# Fitting a nanobody to a VRR-NUC domain-containing protein

A binding site that mixes helices, strands and loops poses a problem of chemical matching. Nonpolar patches offer shelter to hydrophobic side chains, while exposed backbone and charged groups need partners if they are to give up their water. The target here, a VRR-NUC domain-containing protein from Aquaspirillaceae, presents all of these features to a 113-residue nanobody. All structures and binding effects are computed predictions, with no experimental measurements behind them.

Target sequence: MSTVIREGKLALHFAEGWQAVKWDEQAWYRDGNALGSRIKGMDVVALGPDGQHWWIELKDCLGYETENLPRLTAADPVQVQTANTWLKDNQLDQLVCAKRKKLFIGDELLEKLVGTVAGLAAAARQASQDARAQEVAAFATAPTPGCPWSIALLLGGESREFKRMAGRLKSKLDQRLHAFGVFCYVVNETVAAPQQPWTVERMAS

Starting nanobody: QVQLQESGGGLVQPGGSLRLSCAASGTDVSVYQMGWYRQAPGKERELVASILPRGSTYYAESVEGRFTISRDNVKNTLYLQMNSLKPEDTAMYYCRDFLHQSWGQGTQVTVSS

Folding the sequences together gives this model.
């Protein structure tokens, strides 16, 4: 059996025997537990029969390159900097700071990773009493010793500059995720991680 | 508290069969990935077989086709059916819940003529 996960125009094809779900669509996360309204989560969690895990955050950037550019840079946009300068000049900076509406993608990934760990730990705790928790509890083993744990940032869209940009993002992800002992990768439809157990297909319009 | 009690080991001739059992308490064999490991004298423990909650299985290359992992969710018990046993299969066999990562006492399998 092979699993296919679809998100927009991208399809993820997992190797045979893998279990994968769209975490943010699971009843445990979405329905009645207030997790989805309070805690961010990864797009996809996957578990192989040999015990390795892949968690995947997917951003399809094709056709939205200008809108996504500020999110690919850790530094705040000039507009945010200007707002904070005004707050300092008016002696309000002890009470208020301006922040970009959409986080740098590396910071967002960290928030989603942490929230997914917490949501899965909660599921593991409740699995004997809640069928929704039981459906996802196996994915809670990702942070345990002896379970290889890979994090992929999948940036849909081909670019001549992809490899250089991916290298810079990977460095920023490694810095943010260091404490979790994970393997981080930045990938797209044509550039895959070494020994990646899933592939990406862009479906026709 | 998780407790895993392995049984069913013993002495068997080459080509013979054994069925190992792992009675679990404090965990649920249907909810988490479960597995069998083995450790031969002087070697590290190795994963022999595992089963995911939805039934997908993994086998080490050295045992594929000869060993079958299974479970009984009602009895909360994990099994390893070992057929066509070889002297190389001689080891202490351990059941494992991948979440809790503790080890039991194991059960000895010895394949000798």
């Amino acid at each position: 059996m092979s699993t296919v996960i679809r998100e927009g125009k991208l399809a993820l094809h997992f190797a045979e025997g893998w279990q994968a779900v769209k975490w943010d669509e699971q009843a445990w996360y979405r329905d009645g537990n207030a997790l989805g309204s309070r805690i961010k989560g990864m797009d996809v969690v996957a578990l192989g029969p040999d015990g390795q895990h892949w968690w995947i955050e997917l951003k399809d950037c094709l056709g939205y390159e200008t809108e996504n550019l500020p999110r690919l840079t850790a530094a705040d946009p000039v507009q945010v900097q200007t707002a904070n300068t005004w707050l300092k000049d008016n002696q309000l900076d002890q009470l208020v700071c301006a922040k970009r509406k959409k986080l740098f993608i590396g910071d967002e990934l960290l928030e989603k990773l942490v929230g997914t760990v917490a949501g899965l730990a909660a599921a593991a705790r409740q699995a004997s009493q809640d069928a929704r928790a039981q459906e996802v509890a196996a994915f809670a083993t990702a942070p345990t010793p002896g379970c290889p744990w890979s994090i992929a940032l999948l940036l849909g869209g081909e670019s001549r500059e992809f490899k250089r940009m991916a290298g810079r993002l990977k460095s920023k992800l490694d810095q943010r995720l260091h404490a979790f002992g994970v393997f981080c990768y930045v990938v797209n439809e044509t550039v895959a991680a070494p020994q990646q157990p899933w592939t990406v297909e862009r479906m026709a319009s | 508290q998780v407790q895993l009690q392995e049984s069913g080991g013993g002495l068997v001739q080459p080509g013979g069969s054994l069925r190992l059992s792992c009675a679990a308490s404090g965990t649920d064999v249907s909810v988490y990935q479960m597995g069998w490991y083995r450790q031969a004298p002087g070697k590290e423990r190795e994963l022999v077989a595992s089963i995911l909650p939805r039934g997908s299985t993994y086998y080490a290359e050295s045992v594929e086709g000869r060993f079958t992992i299974s479970r009984d969710n009602v009895k909360n018990t994990l099994y390893l059916q070992m057929n066509s046993l070889k002297p190389e299969d001689t080891a202490m066999y351990y059941c494992r819940d991948f979440l809790h990562q503790s080890w039991g006492q194991g059960t000895q399998v010895t394949v000798s003529s």

Residues are numbered sequentially along each chain, without an antibody numbering scheme. Every substitution is in the nanobody, and each variant is built from and compared with the reference, the best design so far.

## CDR1 and CDR2 across the site

The first variant changes S to F at position 50 and R to T at position 54, both in CDR2. S50 hydrogen-bonds to the backbone of target P49, while R54 touches target Q19 and bonds to it through its own backbone. The modelled interface deteriorates sharply, and no reliable binding arrangement emerges. A phenyl ring may crowd the serine's place, but the paired substitutions cannot be judged separately.

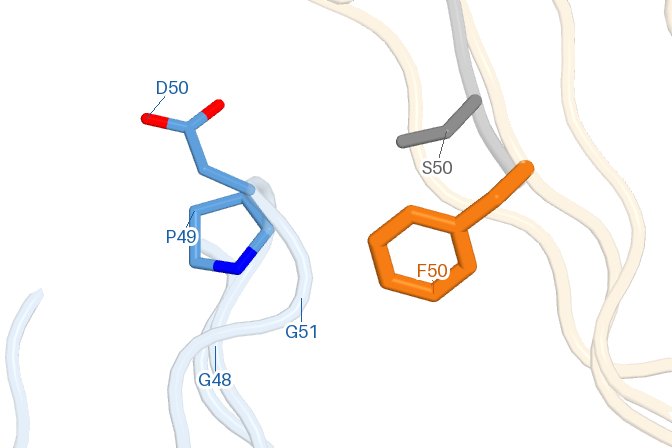
S to F at position 50 beside target G48, P49, D50 and G51, with the old side chain gray, the new one orange and target residues blue. Only one of the repeated predictions is pictured each time, with dashes for its possible hydrogen bonds; a bond that most other predictions lack is treated as absent in the text.

In CDR1, Y to F at position 32 removes a hydroxyl from a residue that lies against target A137 and hydrogen-bonds to the backbone of target A124. This is predicted to strengthen binding, and the variant becomes the reference. F32 keeps the A137 contact without the hydrogen bond. This alanine-rich helical surface probably suits a plain ring, which avoids the cost of stripping water from a hydroxyl.

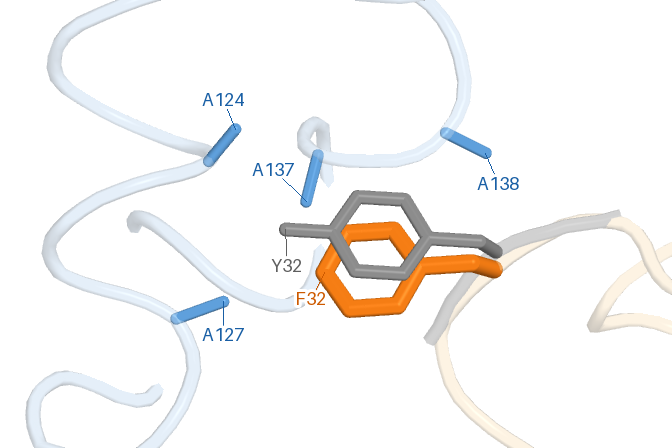
Y to F at position 32, near target A124, A127, A137 and A138.

The next variant pairs V to L at position 31 with Y to M at position 58. V31 touches target Q134, and Y58 covers target P49 and D50. The variant is expected to be a much weaker binder, with no dependable placement on the target. Either the longer leucine or the loss of a flat ring could be responsible.

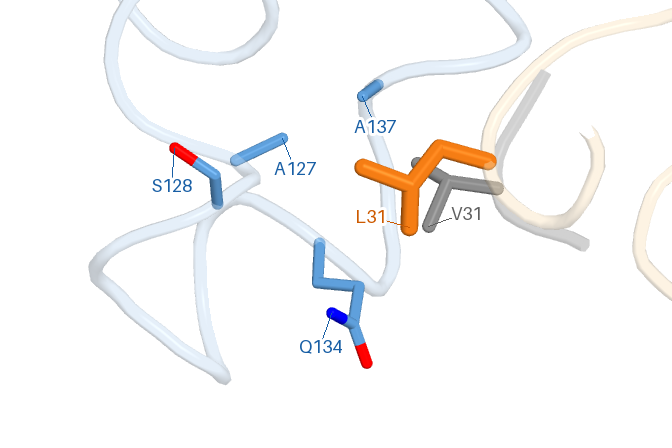
V to L at position 31, near target A127, S128, Q134 and A137.

F to Y at position 32 is combined with Q to E at position 33. F32 rests against target A137, and Q33 hydrogen-bonds to the backbone of target P49. The modelled interface deteriorates severely, leaving the nanobody's placement uncertain. Since the starting design binds in the model with Y32, suspicion falls on E33, whose negative charge is probably costly beside backbone carbonyls and target D50.

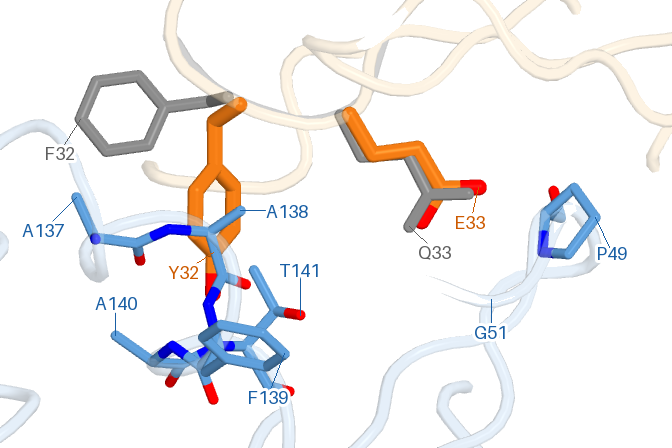
F to Y at position 32 and Q to E at position 33, laid onto the earlier design's pose near target P49, G51, A137 and T141.

## The strand surface and its neighbours

Another variant changes L to F at position 52 and, in CDR3, L to S at position 99. L52 lies over target L47, G48 and P49, while L99 meets target A124, A140 and T141. The modelled interface improves, and both substitutions enter the reference.

F52 now spans target Q19, L47 and G48, and the backbone of S99 hydrogen-bonds to target T144. Other contacts shift: V31 moves from target Q134 to A127, F32 moves from target A137 to T141, Q33 reaches target L47, and R54 leaves target Q19. A broader ring and a smaller CDR3 residue may let the nanobody settle differently, though neither can take the credit alone.

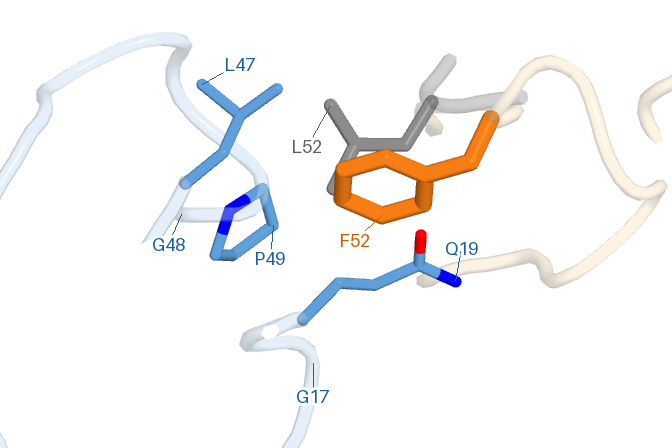
L to F at position 52, near target G17, Q19, L47, G48 and P49.

F to R at position 52 comes with P to I at position 53. F52 covers target Q19, L47 and G48, and P53 touches target A138. The pair is predicted to weaken binding greatly, and no convincing complex forms. Arginine brings charge to a largely nonpolar patch, while losing proline may loosen CDR2; either could explain the result.

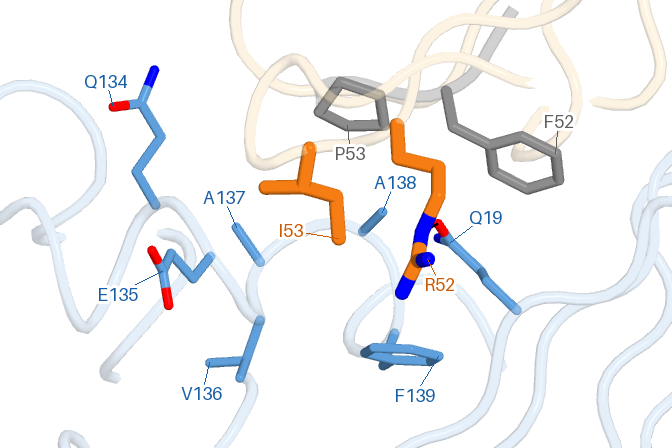
F to R at position 52 and P to I at position 53, near target Q19, E135, A137 and A138.

S to A at position 56 removes a hydroxyl from a CDR2 residue that hydrogen-bonds to target Q19. Predicted binding is essentially unchanged, so the reference keeps serine. A56 only grazes Q19, suggesting that the bond offers little advantage over contact with water.

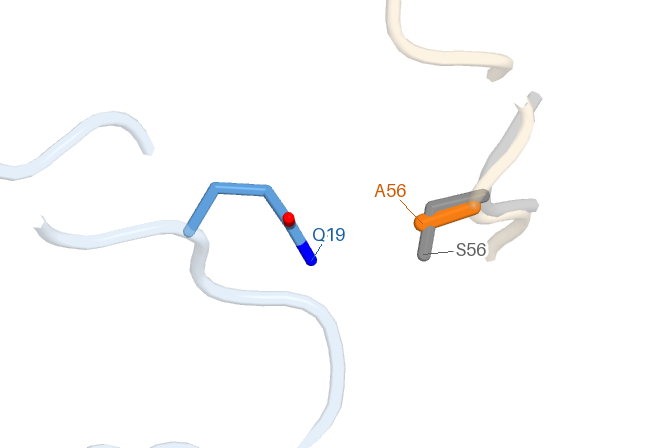
S to A at position 56, beside target Q19.

A single substitution, F to T at position 52, replaces the ring over target Q19, L47 and G48. The variant is expected to be a far weaker binder, and the model cannot place it reliably. Short, polar threonine probably leaves too much of this strand surface uncovered.

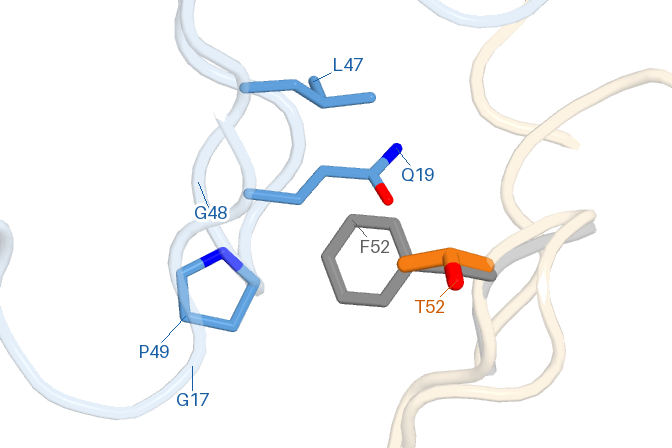
F to T at position 52, near target G17, Q19, L47, G48 and P49.

## Around the target's P49 loop

In CDR3, F to M at position 98 alters a residue lying against target D50 and G51. The modelled interface deteriorates. M98 retains only D50, and although S99 and Q101 gain contacts with target T141 and G146 respectively, others disappear, including F32 with target A124 and nanobody L47 with target P49. A flexible chain seems to support this turn less well than a flat ring.

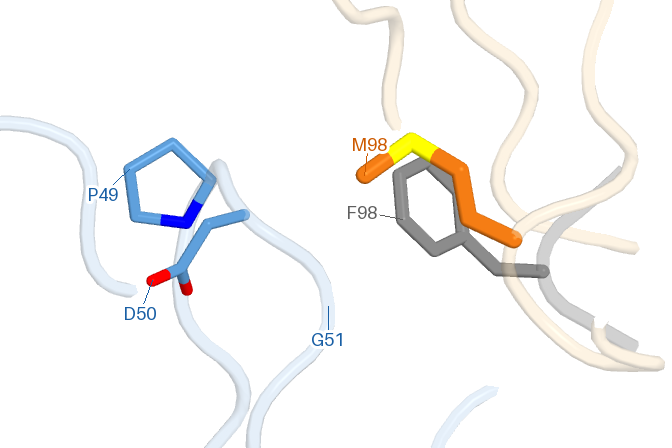
F to M at position 98, beside target P49, D50 and G51.

Y to F at position 58 takes the hydroxyl off a ring that now touches target G17 and P49. The modelled interface holds about steady, and tyrosine stays. F58 keeps these contacts and adds target E16, so the hydroxyl appears dispensable.

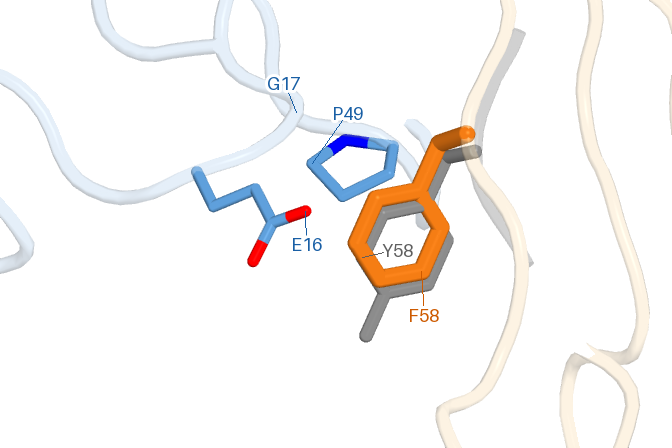
Y to F at position 58, beside target E16, G17 and P49.

F to V at position 98 puts a short, branched side chain in place of the ring over target D50 and G51. This is predicted to weaken binding. V98 hardly reaches either residue, while F32 loses target A124 and S99 loses its bond to target T144. Target D50 gains a hydrogen bond from nanobody Y37 and a salt bridge from nanobody R96, but these apparently cannot replace the ring's coverage.

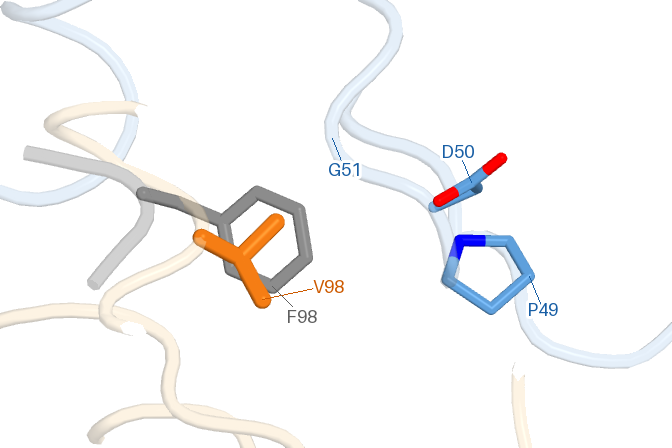
F to V at position 98, beside target P49, D50 and G51.

## CDR1 between helix and loop

F to I at position 32 is paired with S to D at position 56. F32 touches target A124 and T141, and S56 hydrogen-bonds to target Q19. The modelled interface deteriorates markedly. D56 preserves the bond, but I32 makes no lasting target contact and Q33 loses target L47. This points toward the missing ring, although a penalty from the new charge cannot be excluded.

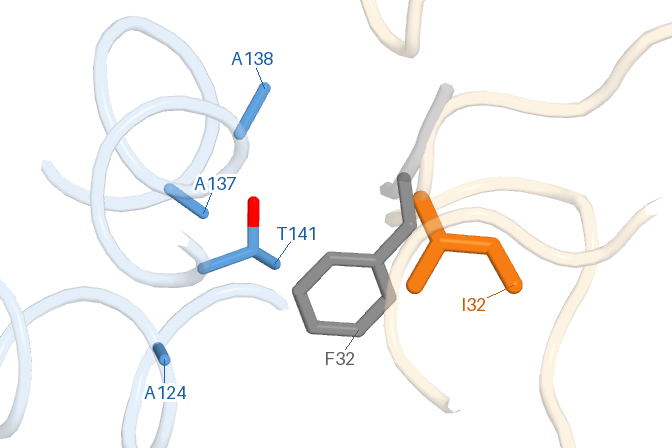
F to I at position 32, near target A124, A137, A138 and T141.

The next variant changes Q to M at position 33 and H to R at position 100. Q33 touches target L47 and hydrogen-bonds to the backbone of target G48 and P49; H100 just brushes target T144. The variant is expected to be a stronger binder and becomes the reference.

M33 lies against target L47 and P49, while R100 has no persistent partner. Nanobody Y37 gains a hydrogen bond to the backbone of target D50, and Y58 reaches target E16. Hydrophobic contact from methionine is a plausible explanation, but an indirect contribution from arginine remains possible.

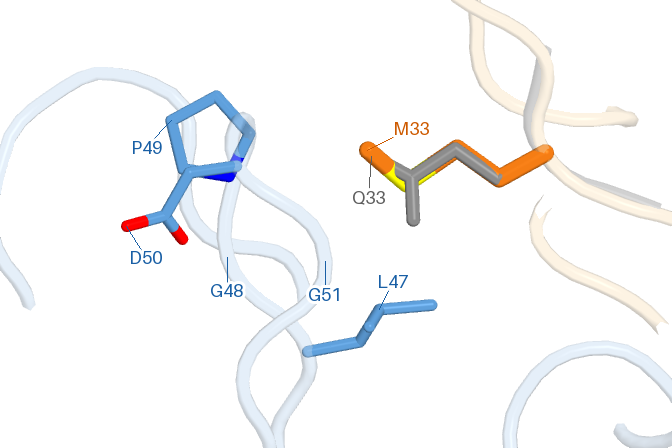
Q to M at position 33, near target L47, G48, P49, D50 and G51.

F to M at position 32 accompanies M to L at position 33. The old residues touch target A124 and T141, and target L47 and P49, respectively. Together the substitutions are predicted to weaken binding. L33 keeps both partners, whereas M32 only skims target A137 and T141, and nanobody S30 loses its backbone bond to target Q134. Losing the ring is the likelier cause, though it is not isolated.

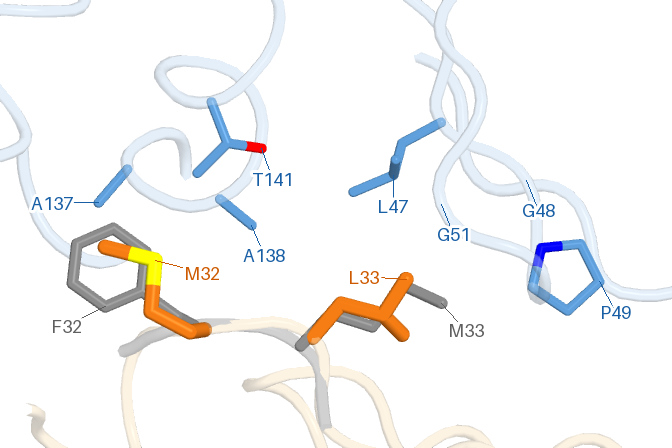
F to M at position 32 and M to L at position 33, near target L47, P49, A137 and T141.

## CDR2 from centre to rim

F to Y at position 52 is combined with Y to L at position 58. F52 now meets target Q19, L47 and P49, while Y58 covers target E16, G17 and P49. The modelled interface deteriorates drastically, with no trustworthy arrangement of the chains. The added hydroxyl may fit poorly, or leucine may cover too little.

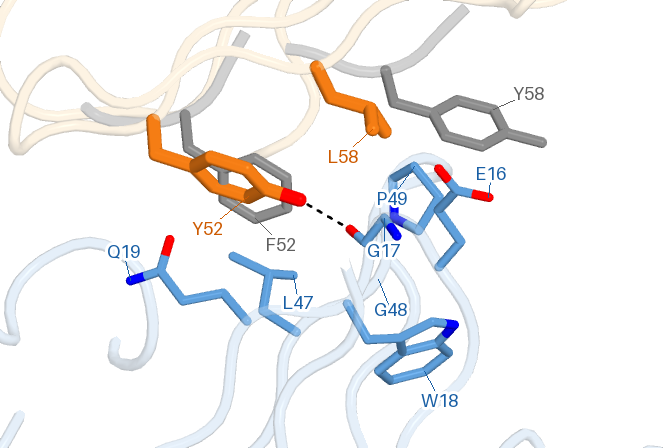
F to Y at position 52 and Y to L at position 58, near target E16, G17, Q19, L47 and P49.

Another variant changes S to I at position 50 and S to L at position 99. S50 bonds to the backbone of target P49, while S99 lightly touches target T141 and T144. A much weaker binder is expected, and its placement is unresolved. Earlier designs accommodate L99, which suggests trouble at position 50, although the surroundings have since changed.

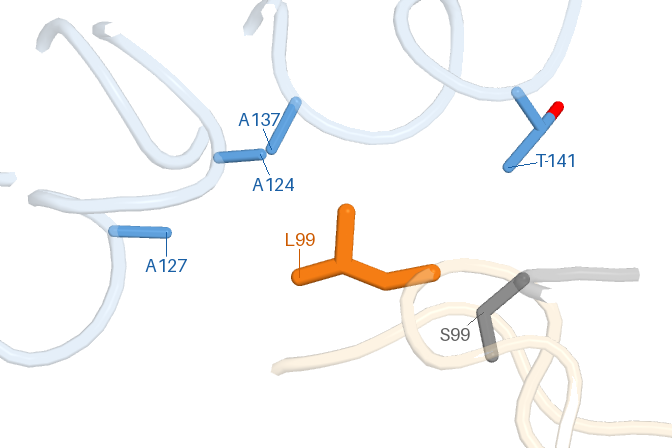
S to L at position 99, near target A124, A127, A137 and T141.

R to Q at position 54 neutralizes a residue that now forms a salt bridge with target E135. Predicted binding stays much the same, and arginine is retained. Q54 hydrogen-bonds to the backbone of E135 instead, so one polar interaction can apparently stand in for another.

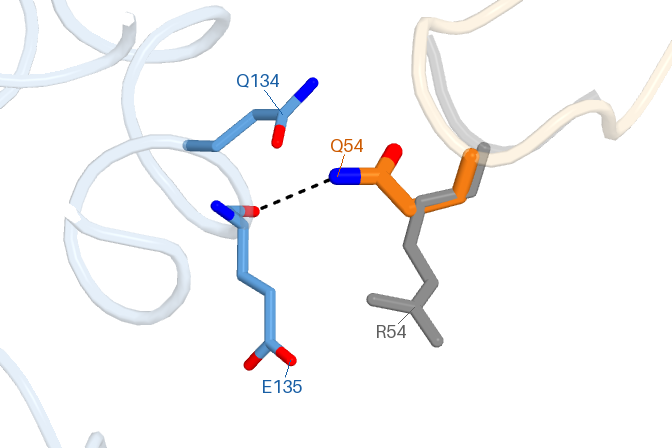
R to Q at position 54, beside target Q134 and E135.

S to V at position 50 changes only the residue hydrogen-bonded to the backbone of target P49. This is predicted to weaken binding profoundly, leaving no credible bound arrangement. Valine, like phenylalanine and isoleucine, adds bulk and lacks a hydroxyl, so crowding, the lost bond or both could explain the pattern here.

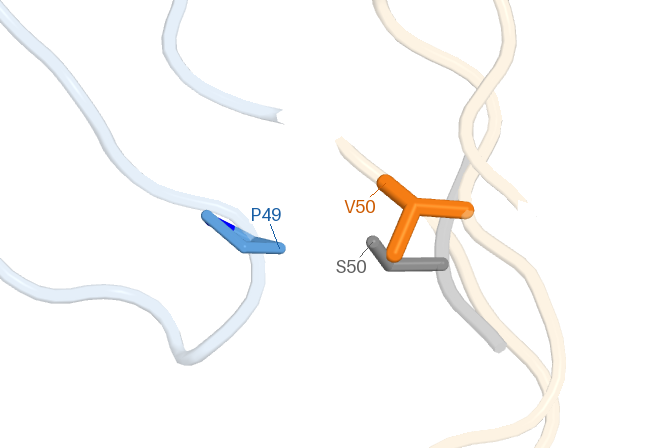
S to V at position 50, beside target P49.

## The assembled interface

The best design carries F32, M33, F52, S99 and R100 in place of the starting residues. Its interface is modelled with confidence, and it is expected to be a far stronger binder than the starting nanobody.

Final nanobody: QVQLQESGGGLVQPGGSLRLSCAASGTDVSVFMMGWYRQAPGKERELVASIFPRGSTYYAESVEGRFTISRDNVKNTLYLQMNSLKPEDTAMYYCRDFSRQSWGQGTQVTVSS

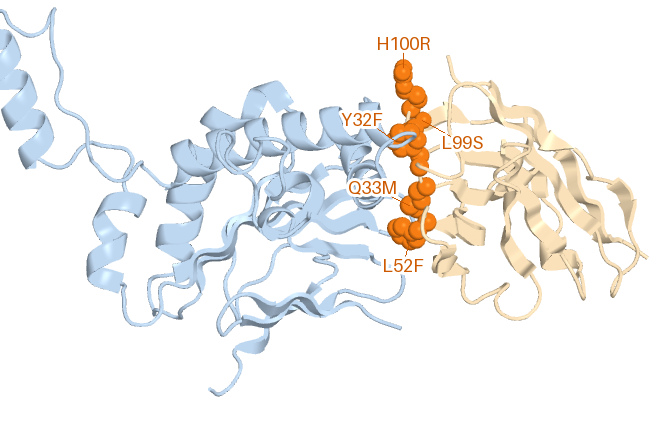
The final complex, with the target pale blue, the nanobody pale orange and side chains that differ from the start as orange spheres.

The predictions favor a binder that surrounds target L47 through G51. Nanobody S50 supplies a small hydrogen-bonding side chain at target P49, F52 covers the adjoining strand surface, and F98 lies over target D50 and G51. On the helical side, position 32 does best as phenylalanine, against target A124 and T141. Less directly, the comparisons support an uncharged, hydrophobic residue at 33, an aromatic ring at 58 and a small residue at 99.

There is more freedom at positions 54 and 56, where glutamine and alanine, respectively, leave predicted binding about level. The changes to avoid are larger nonpolar residues at 50, negative charge at 33, and nonaromatic replacements for the phenylalanines at 32, 52 and 98.